# Designing a minibinder against a Treponema CheW-like domain

How do you get a small helical protein to hold on to a surface made largely of loop? That is the problem posed by this site on a CheW-like domain-containing protein from Treponema sp. The loop presents aromatic rings and prolines, interspersed with backbone groups that need either water or a hydrogen-bond partner. A binder has to cover the first kind of chemistry without stranding the second.

Here is the target: MKGAESIQQNEKQTADISKDTISFLIFSVNNHRLGIEISLVQEIVRDTKVHFLPFVPSYIEGLINYSGKPYTVVNPVVLEKNPHGPLIEISSPTFLLFKREDDHFCLHISMVEIFYEVQKEDLEDEDWEDEIEYRGEKIPLIKPDEIEELLKHDLGA

And here is the 64-residue starting binder: MSRAEREIRALARRLYEIGKISRREYENLIAYLDRVPAELPPPDQEMIYNFLIRHLKFKFLPGQ

This is the structural model for those sequences.
Amino acid sequence: MKGAESIQQNEKQTADISKDTISFLIFSVNNHRLGIEISLVQEIVRDTKVHFLPFVPSYIEGLINYSGKPYTVVNPVVLEKNPHGPLIEISSPTFLLFKREDDHFCLHISMVEIFYEVQKEDLEDEDWEDEIEYRGEKIPLIKPDEIEELLKHDLGA
Amino acid sequence: MSRAEREIRALARRLYEIGKISRREYENLIAYLDRVPAELPPPDQEMIYNFLIRHLKFKFLPGQ
Repeated sequence: MKGAESIQQNEKQTADISKDTISFLIFSVNNHRLGIEISLVQEIVRDTKVHFLPFVPSYIEGLINYSGKPYTVVNPVVLEKNPHGPLIEISSPTFLLFKREDDHFCLHISMVEIFYEVQKEDLEDEDWEDEIEYRGEKIPLIKPDEIEELLKHDLGA
Repeated sequence: MSRAEREIRALARRLYEIGKISRREYENLIAYLDRVPAELPPPDQEMIYNFLIRHLKFKFLPGQ
């Protein structure tokens, strides 16, 4: 009599509430905090062998094998104005794998710090695509498309 | 020797013979390839060989 309709209404109500947020991963490269929308992240991988490659630009640290697929390991120098500048030294064996349709690549990072969920209403400013605010700190957002474009230019598709 | 390893070694020789890479670059690539099988499991070796075949063709033989 009452139970079946009430259950269906409650399920729809719960689902609608959850759609109003965007989640970010906040991570670090040495002492610099960066962010990325979690929907763009495939996986965080640690303690895997990076296989050196000759004849590639210096920002290519090598390849890793993730689930039988090669992922190109990219040094975070690519986030700076000159991606062919001096490499950023990172001792941590932590890799941020991006969710991409065509290319398999990852960023060498120092550590994952926190997952940060934000209400969409609080992000109506267009500037949120380039940075977010977390506890009073402005956190730049990385854009895998820019890294992918560089890789296509230097390595081909 | 696998097919992929045979292919990358032949490609390296061809690139040297047609002047796309120097003798030093060729010798360094061969030294690298000689080390890889001793250090890696076969799936990882194949991953590297296939990447290098694709990349060296892109870098030195555009349009192919």

The target's loop runs from His51 to Pro57. Beside it lie strand residues, including Leu63, Ile64, Asn65 and Pro70, and the end of a helix at Leu155. The binder faces them mainly with its second and third helices. Both chains have residues numbered in the fifties, so I will keep saying whose is whose.

Every structure here is predicted, and every effect comes from comparing computed interfaces, with nothing measured. Each variant makes one mutation in the best design so far, which we call the parent.

## Around the target's aromatic loop

We begin on the binder's second helix with Y32Q, which ranks worse than the starting design. Tyr32 hydrogen-bonds to the backbone of the target's Phe52 and lies against both that residue and Pro54. Glutamine keeps the hydrogen bond and the proline contact but gives up the packing on Phe52. New contacts elsewhere do not make up the difference, which suggests that the ring itself contributes.

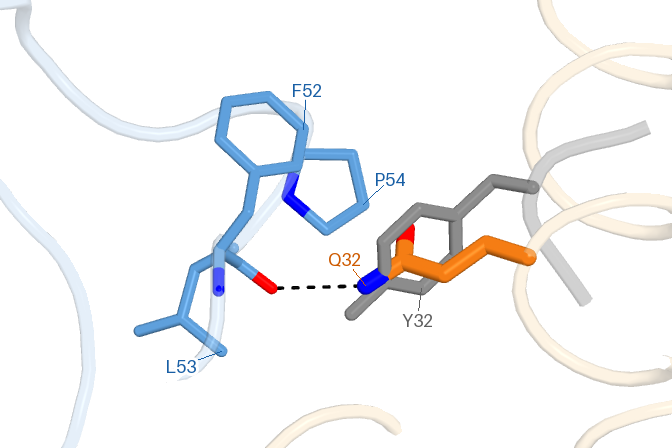
Y32Q beside the target's Phe52, Leu53 and Pro54, with the old side chain in gray, the new one in orange and target residues in blue. In every panel, a dashed line is a polar contact in that particular model; only those that persist from model to model count as bonds in the text.

With I21S, in a binder loop, the modelled interface deteriorates. Ile21 is one of several side chains gathered around the target's Phe55, and serine makes no lasting contact with the target. A small polar group probably leaves part of that ring uncovered.

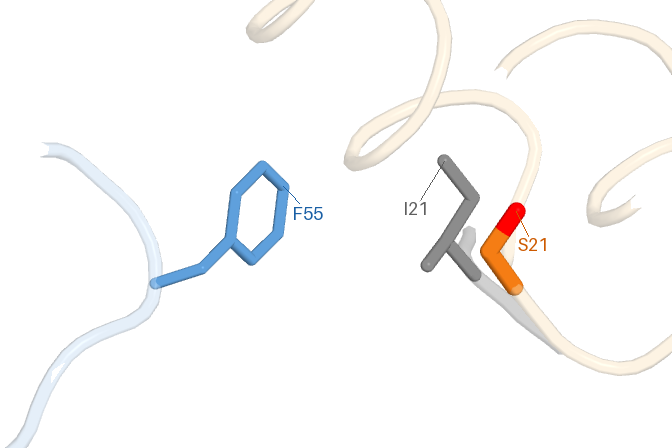
I21S with the target's Phe55.

Moving to the third helix, H55V ranks about level with the parent. The binder's His55 hydrogen-bonds to the backbone of the target's Phe55 and touches both Phe55 and Leu155. Valine retains only the Leu155 contact. Either the hydrogen bond is worth little, or a nonpolar side chain compensates for its loss. We keep histidine for now.

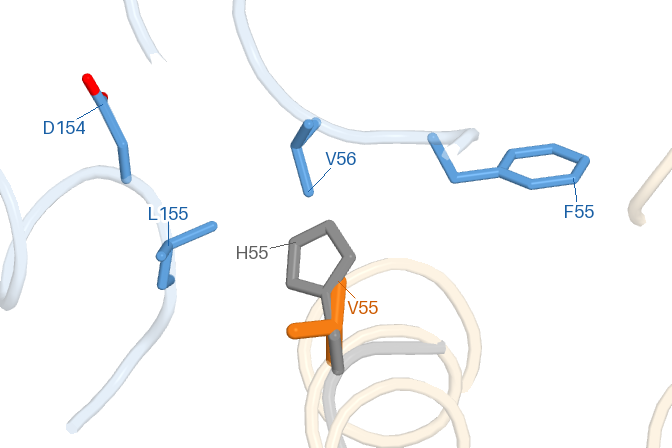
H55V among the target's Phe55, Val56, Asp154 and Leu155.

One residue along, L56A is predicted to bind far worse. The binder's Leu56 rests on the target's Phe55, whereas alanine is too short to stay in touch. The binder's Phe51 picks up a contact with the target's Val56, but the gap left beside the ring appears to matter much more.

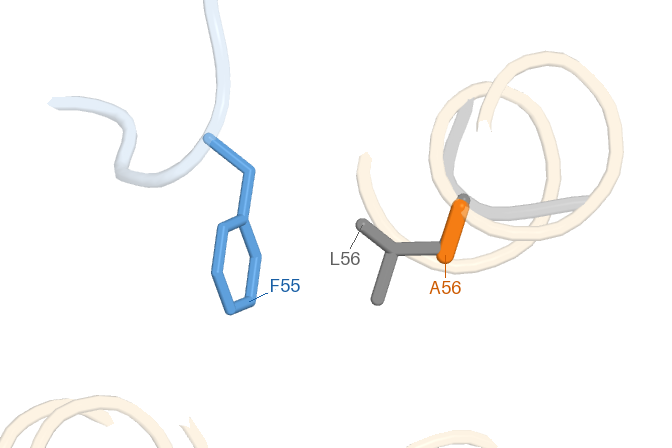
L56A next to the target's Phe55.

## The target's strands

M47E, earlier in the third helix, is computed to be strongly unfavorable. Met47 stretches across the target's Leu63, Ile64, Asn65 and Pro70, and glutamate holds on to Pro70 alone. The likely cost is twofold: less surface is covered, and a carboxylate, which is expensive to pull out of water, arrives with no evident partner.

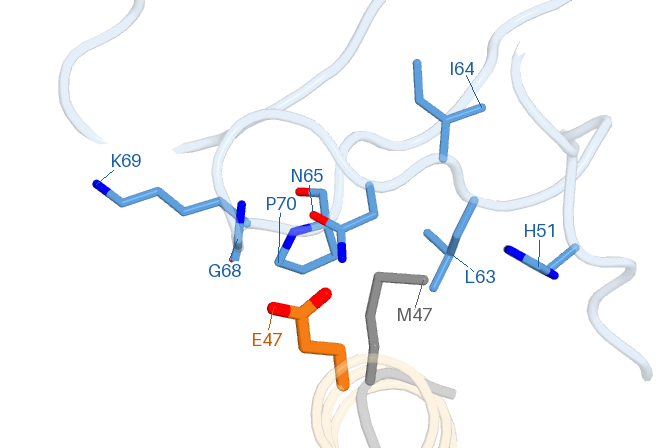
M47E facing the target's Leu63, Ile64, Asn65 and Pro70.

## The target's Phe55 and its neighbors

Now take H55F, and the modelled interface improves. The binder's new Phe55 gives up histidine's backbone hydrogen bond, keeps the contacts with the target's Phe55 and Leu155, and adds Val56. The binder's Phe51 reaches that valine too. Since the smaller valine mutation only matched histidine, the gain seems to come from a broad, hydrophobic ring spanning the target's loop and helix end. This variant becomes the parent.

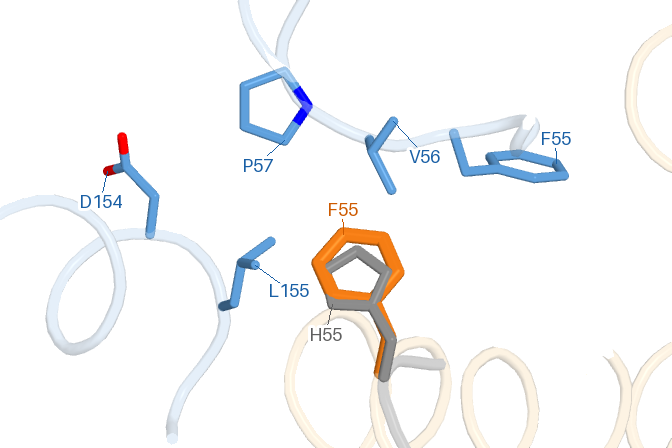
H55F with the target's Phe55, Val56, Pro57 and Leu155.

On the second helix, L29Q ranks far below this new parent. Leucine and glutamine both touch the target's Phe55, and the only contact lost is between the binder's Asp44 and the target's His51. That hardly explains so large a drop. A polar amide may sit poorly in the hydrophobic cluster around the ring, or may disturb the binder's own packing.

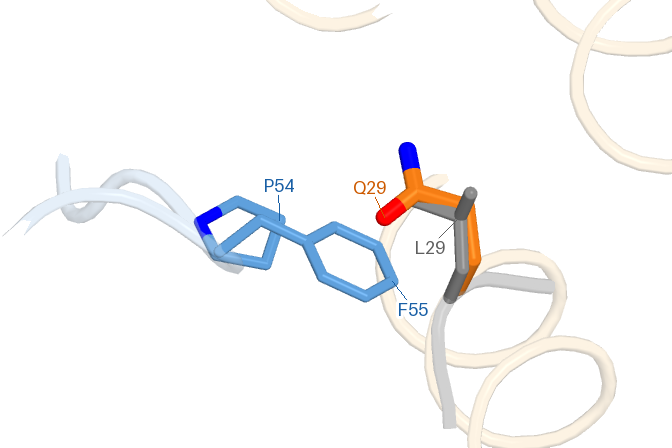
L29Q near the target's Pro54 and Phe55.

L56I is expected to hurt. Isoleucine touches the target's Phe55 just as leucine does, but the binder's Phe51 loses the target's Val56. The two side chains have the same atoms, so shape is the likely issue: isoleucine branches right next to the backbone, which can be awkward in a packed helix.

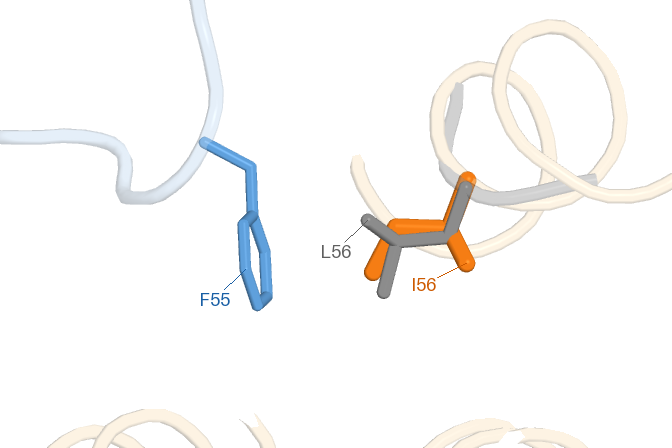
L56I against the target's Phe55.

Put in F55P, and the binder is predicted to bind much worse. Where phenylalanine lies against the target's Phe55, Val56 and Leu155, proline only grazes the latter two. The binder's Phe51 also loses Val56, and its Lys59 loses a hydrogen bond to the backbone of the target's Phe55. Valine showed that a small residue can be tolerated here, so I suspect that proline, lacking a backbone NH, also distorts the helix.

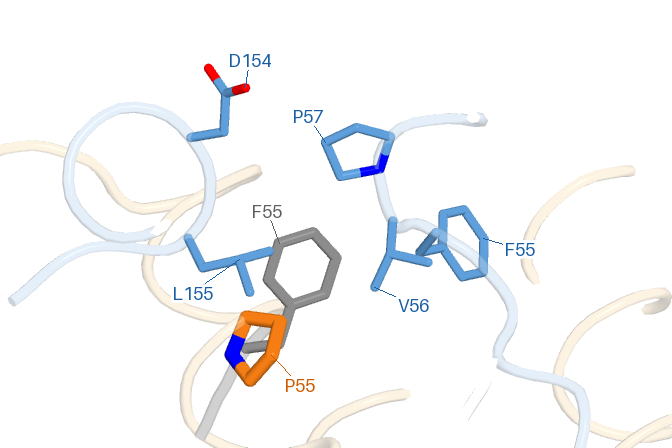
F55P with the target's Phe55, Val56 and Leu155.

## The binder's second helix

P37E is computed to be favorable. Neither proline nor glutamate at this position makes a sustained contact with the target, and the one gain is elsewhere, where the binder's Phe51 now meets the target's Leu155. The contacts offer no direct explanation. Removing a proline may let the helix and the following loop settle differently. We carry Glu37 forward, so the parent now contains H55F and P37E.

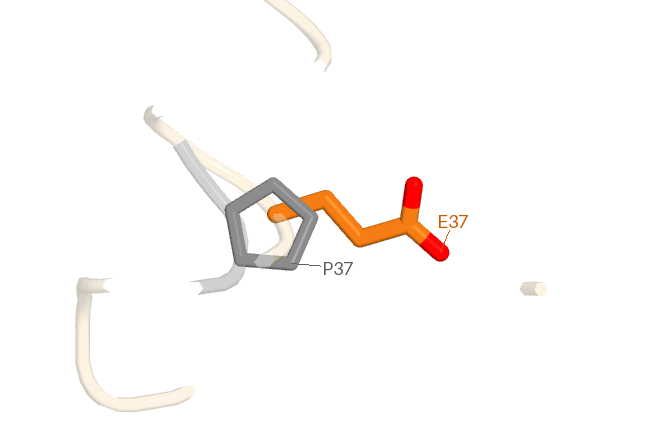
P37E, with no target residue close enough to be drawn.

## The third helix along the target's loop

L56Y leaves the modelled interface about as good as the parent's. Tyrosine preserves leucine's contact with the target's Phe55 and adds a hydrogen bond to the backbone of Pro54. Meanwhile, the binder's Ile21 and Phe55 both lose the target's Phe55, and its Phe51 loses Val56. The larger ring seems to gain at its neighbors' expense, and Leu56 stays.

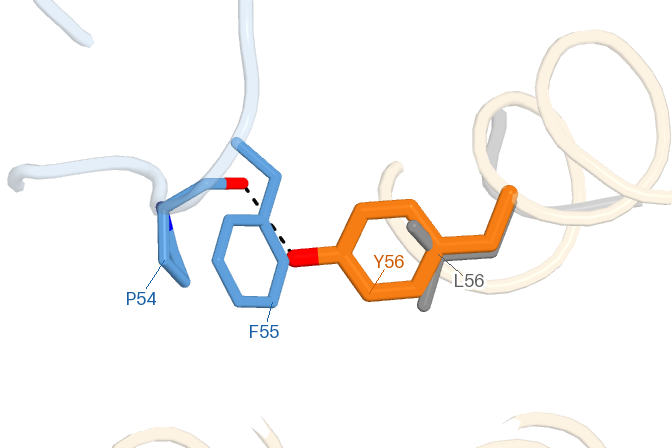
L56Y beside the target's Pro54 and Phe55.

F60Y is computed to be roughly neutral. Either ring at the binder's position 60 touches the target's Phe55, though with tyrosine the binder's Ile21 loses that contact. The hydroxyl finds no hydrogen bond to the target, and the parent keeps Phe60.

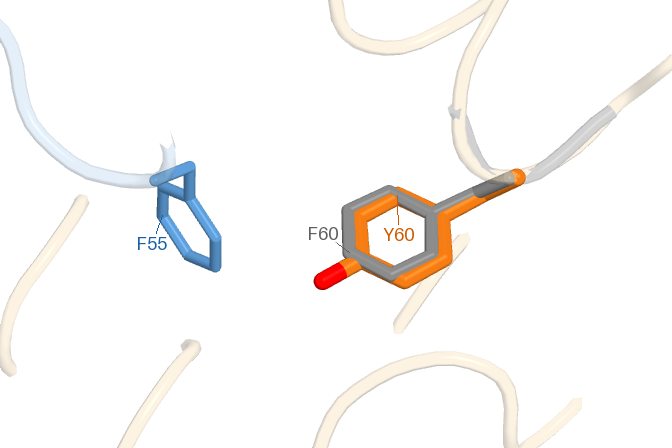
F60Y with the target's Phe55.

With L56K, the modelled interface deteriorates sharply. Lysine fails to maintain leucine's contact with the target's Phe55. The binder's Ile21 comes away from that ring as well, and its Phe51 loses both Val56 and Leu155 on the target. Length alone is apparently not enough here, perhaps because a charged tip favors water over a hydrophobic cluster.

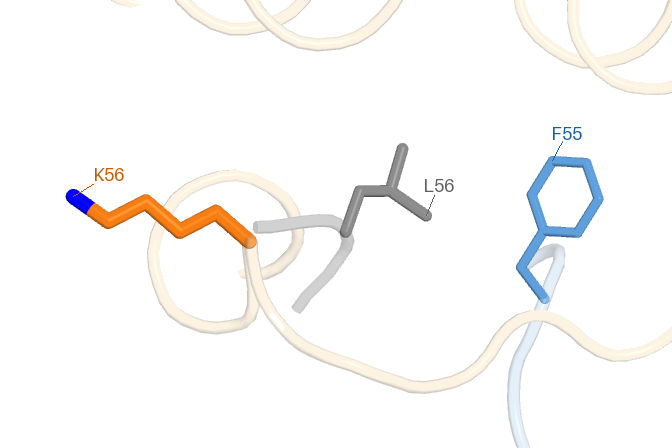
L56K near the target's Phe55.

## Across the strands and the adjoining loop

M47H is expected neither to help nor to hurt. Histidine gives up methionine's contacts with the target's Leu63 and Ile64, keeps Asn65 and Pro70, adds Lys69, and hydrogen-bonds to the backbone of Gly68. The binder's Ile48 also gains the target's Leu53. So this position can accept some polarity, and glutamate's problem was probably its charge or its sparse packing. Met47 remains in the parent.

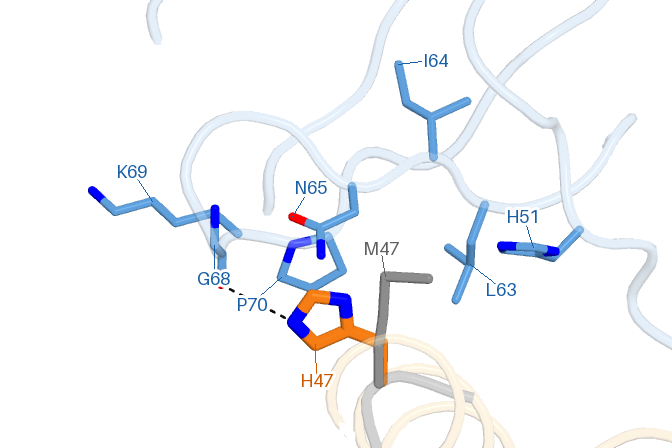
M47H with the target's Leu63, Ile64, Asn65, Gly68, Lys69 and Pro70.

For F55Y, predicted binding is essentially unchanged. Tyrosine keeps phenylalanine's contacts with the target's Phe55, Val56 and Leu155, and restores a hydrogen bond to the backbone of the target's Phe55. The binder's Phe51, however, loses Leu155. Once again that hydrogen bond brings no clear net benefit, and we stay with phenylalanine.

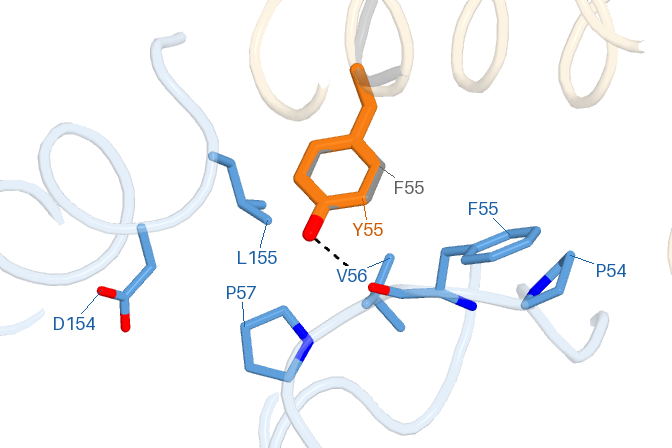
F55Y among the target's Phe55, Val56 and Leu155.

A helical turn earlier, F51L ranks worse. The binder's Phe51 joins the target's Leu53 and Val56 in the loop, Leu63 in a strand and Leu155 in the helix. Leucine reaches only Leu63. The binder's Met47 shifts from the target's Leu63 and Ile64 toward Gly68 and Lys69, its Phe55 loses the target's Phe55, and its Phe58 gains His153. A smaller side chain seems unable to bridge this hydrophobic patch.

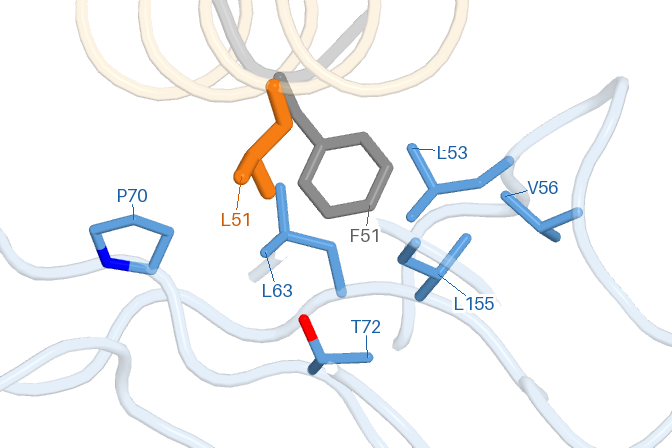
F51L facing the target's Leu53, Val56, Leu63 and Leu155.

M47F ranks alongside the parent. Much like histidine, phenylalanine trades the target's Leu63 and Ile64 for Gly68 and Lys69 while keeping Asn65 and Pro70, and the binder's Ile48 again gains the target's Leu53. It does this without a hydrogen bond, suggesting that either patch will do if enough surface is covered. Methionine is retained.

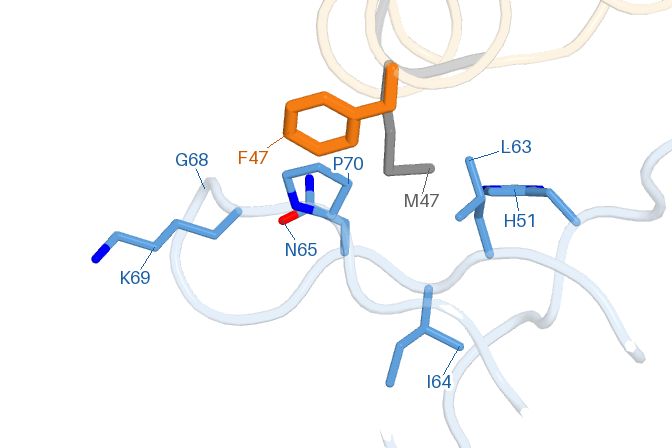
M47F with the target's Leu63, Asn65, Gly68, Lys69 and Pro70.

## From the target's loop to its helix end

L56F makes no appreciable difference to the modelled interface. Phenylalanine takes over leucine's contact with the target's Phe55, and the surrounding contacts hold. The position seems to accommodate an aromatic ring without rewarding it, so the parent keeps leucine.

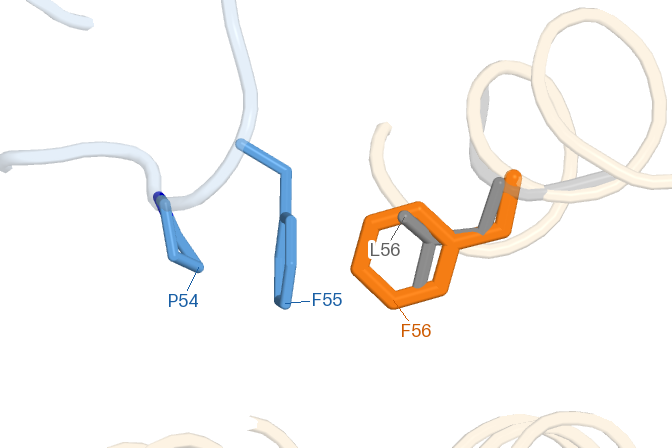
L56F beside the target's Pro54 and Phe55.

F58Y is predicted to bind about as well as the parent. The binder's Phe58 lies over the target's Asp154, Leu155 and Gly156. Tyrosine keeps the latter two and exchanges the Asp154 contact for a hydrogen bond to the backbone of His153. The trade appears even, and it is not carried forward.

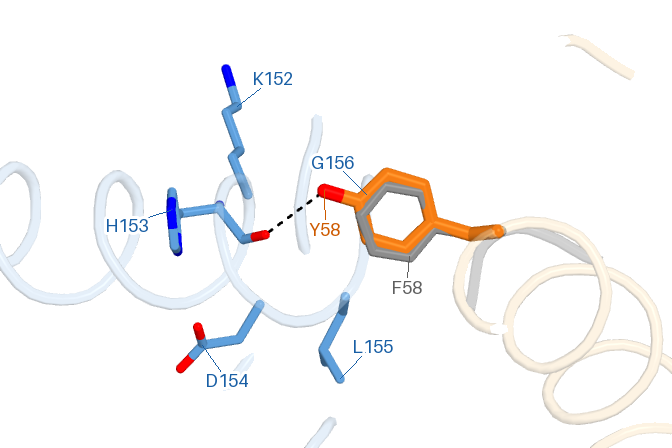
F58Y with the target's His153, Asp154, Leu155 and Gly156.

## What this target asks of a binder

The best design carries H55F and P37E. It ranks far better than the starting binder, and its interface is predicted with confidence.

Here is its sequence: MSRAEREIRALARRLYEIGKISRREYENLIAYLDRVEAELPPPDQEMIYNFLIRFLKFKFLPGQ

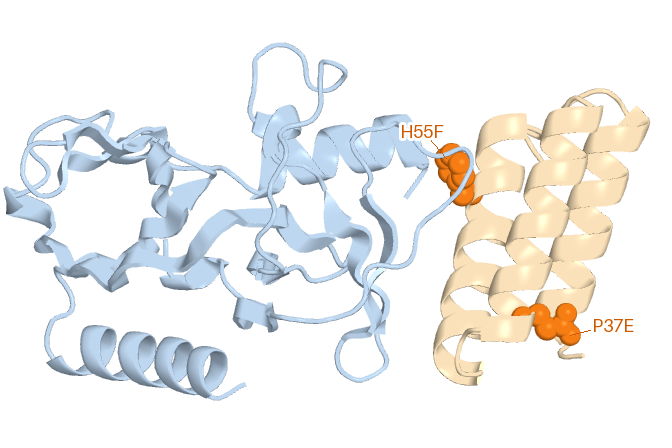
The whole final complex, with the target in pale blue, the binder in pale orange and the side chains that differ from the start as orange spheres.

The predictions favor, first, a hydrophobic enclosure for the target's Phe55. The binder's Ile21, Leu29, Phe55, Leu56 and Phe60 supply it, with Glu25 alongside and Lys59 hydrogen-bonding to the backbone. Positions 21 and 29 prefer their nonpolar residues to the polar ones tried. Position 56 does about equally well with leucine, phenylalanine or tyrosine, worse with isoleucine, and far worse with alanine or lysine.

Second, they favor aromatic rings that bridge separate parts of the target. The binder's Phe51 links the target's loop, strand and helix, while phenylalanine or tyrosine at binder position 55 spans the loop and Leu155. The binder's Tyr32 covers the target's Phe52 and Pro54, and positions 58 and 60 accept either phenylalanine or tyrosine.

Over the strands, binder position 47 does best with a sizeable, uncharged side chain, whether methionine, histidine or phenylalanine. The binder's Leu40, Asp44, Ile48 and Leu52 also contact the target, but their importance is untested. Away from the interface, glutamate is preferred to proline at position 37, presumably for an indirect reason.

The changes to avoid, according to these predictions, are a charge at binder position 47 or 56, a small or polar replacement at 21, 29 or 56 that thins the hydrophobic cover, and proline at 55. Adding a hydrogen bond to the target's backbone never produces a net gain in these variants, so the computed preference is to get the nonpolar fit in place first.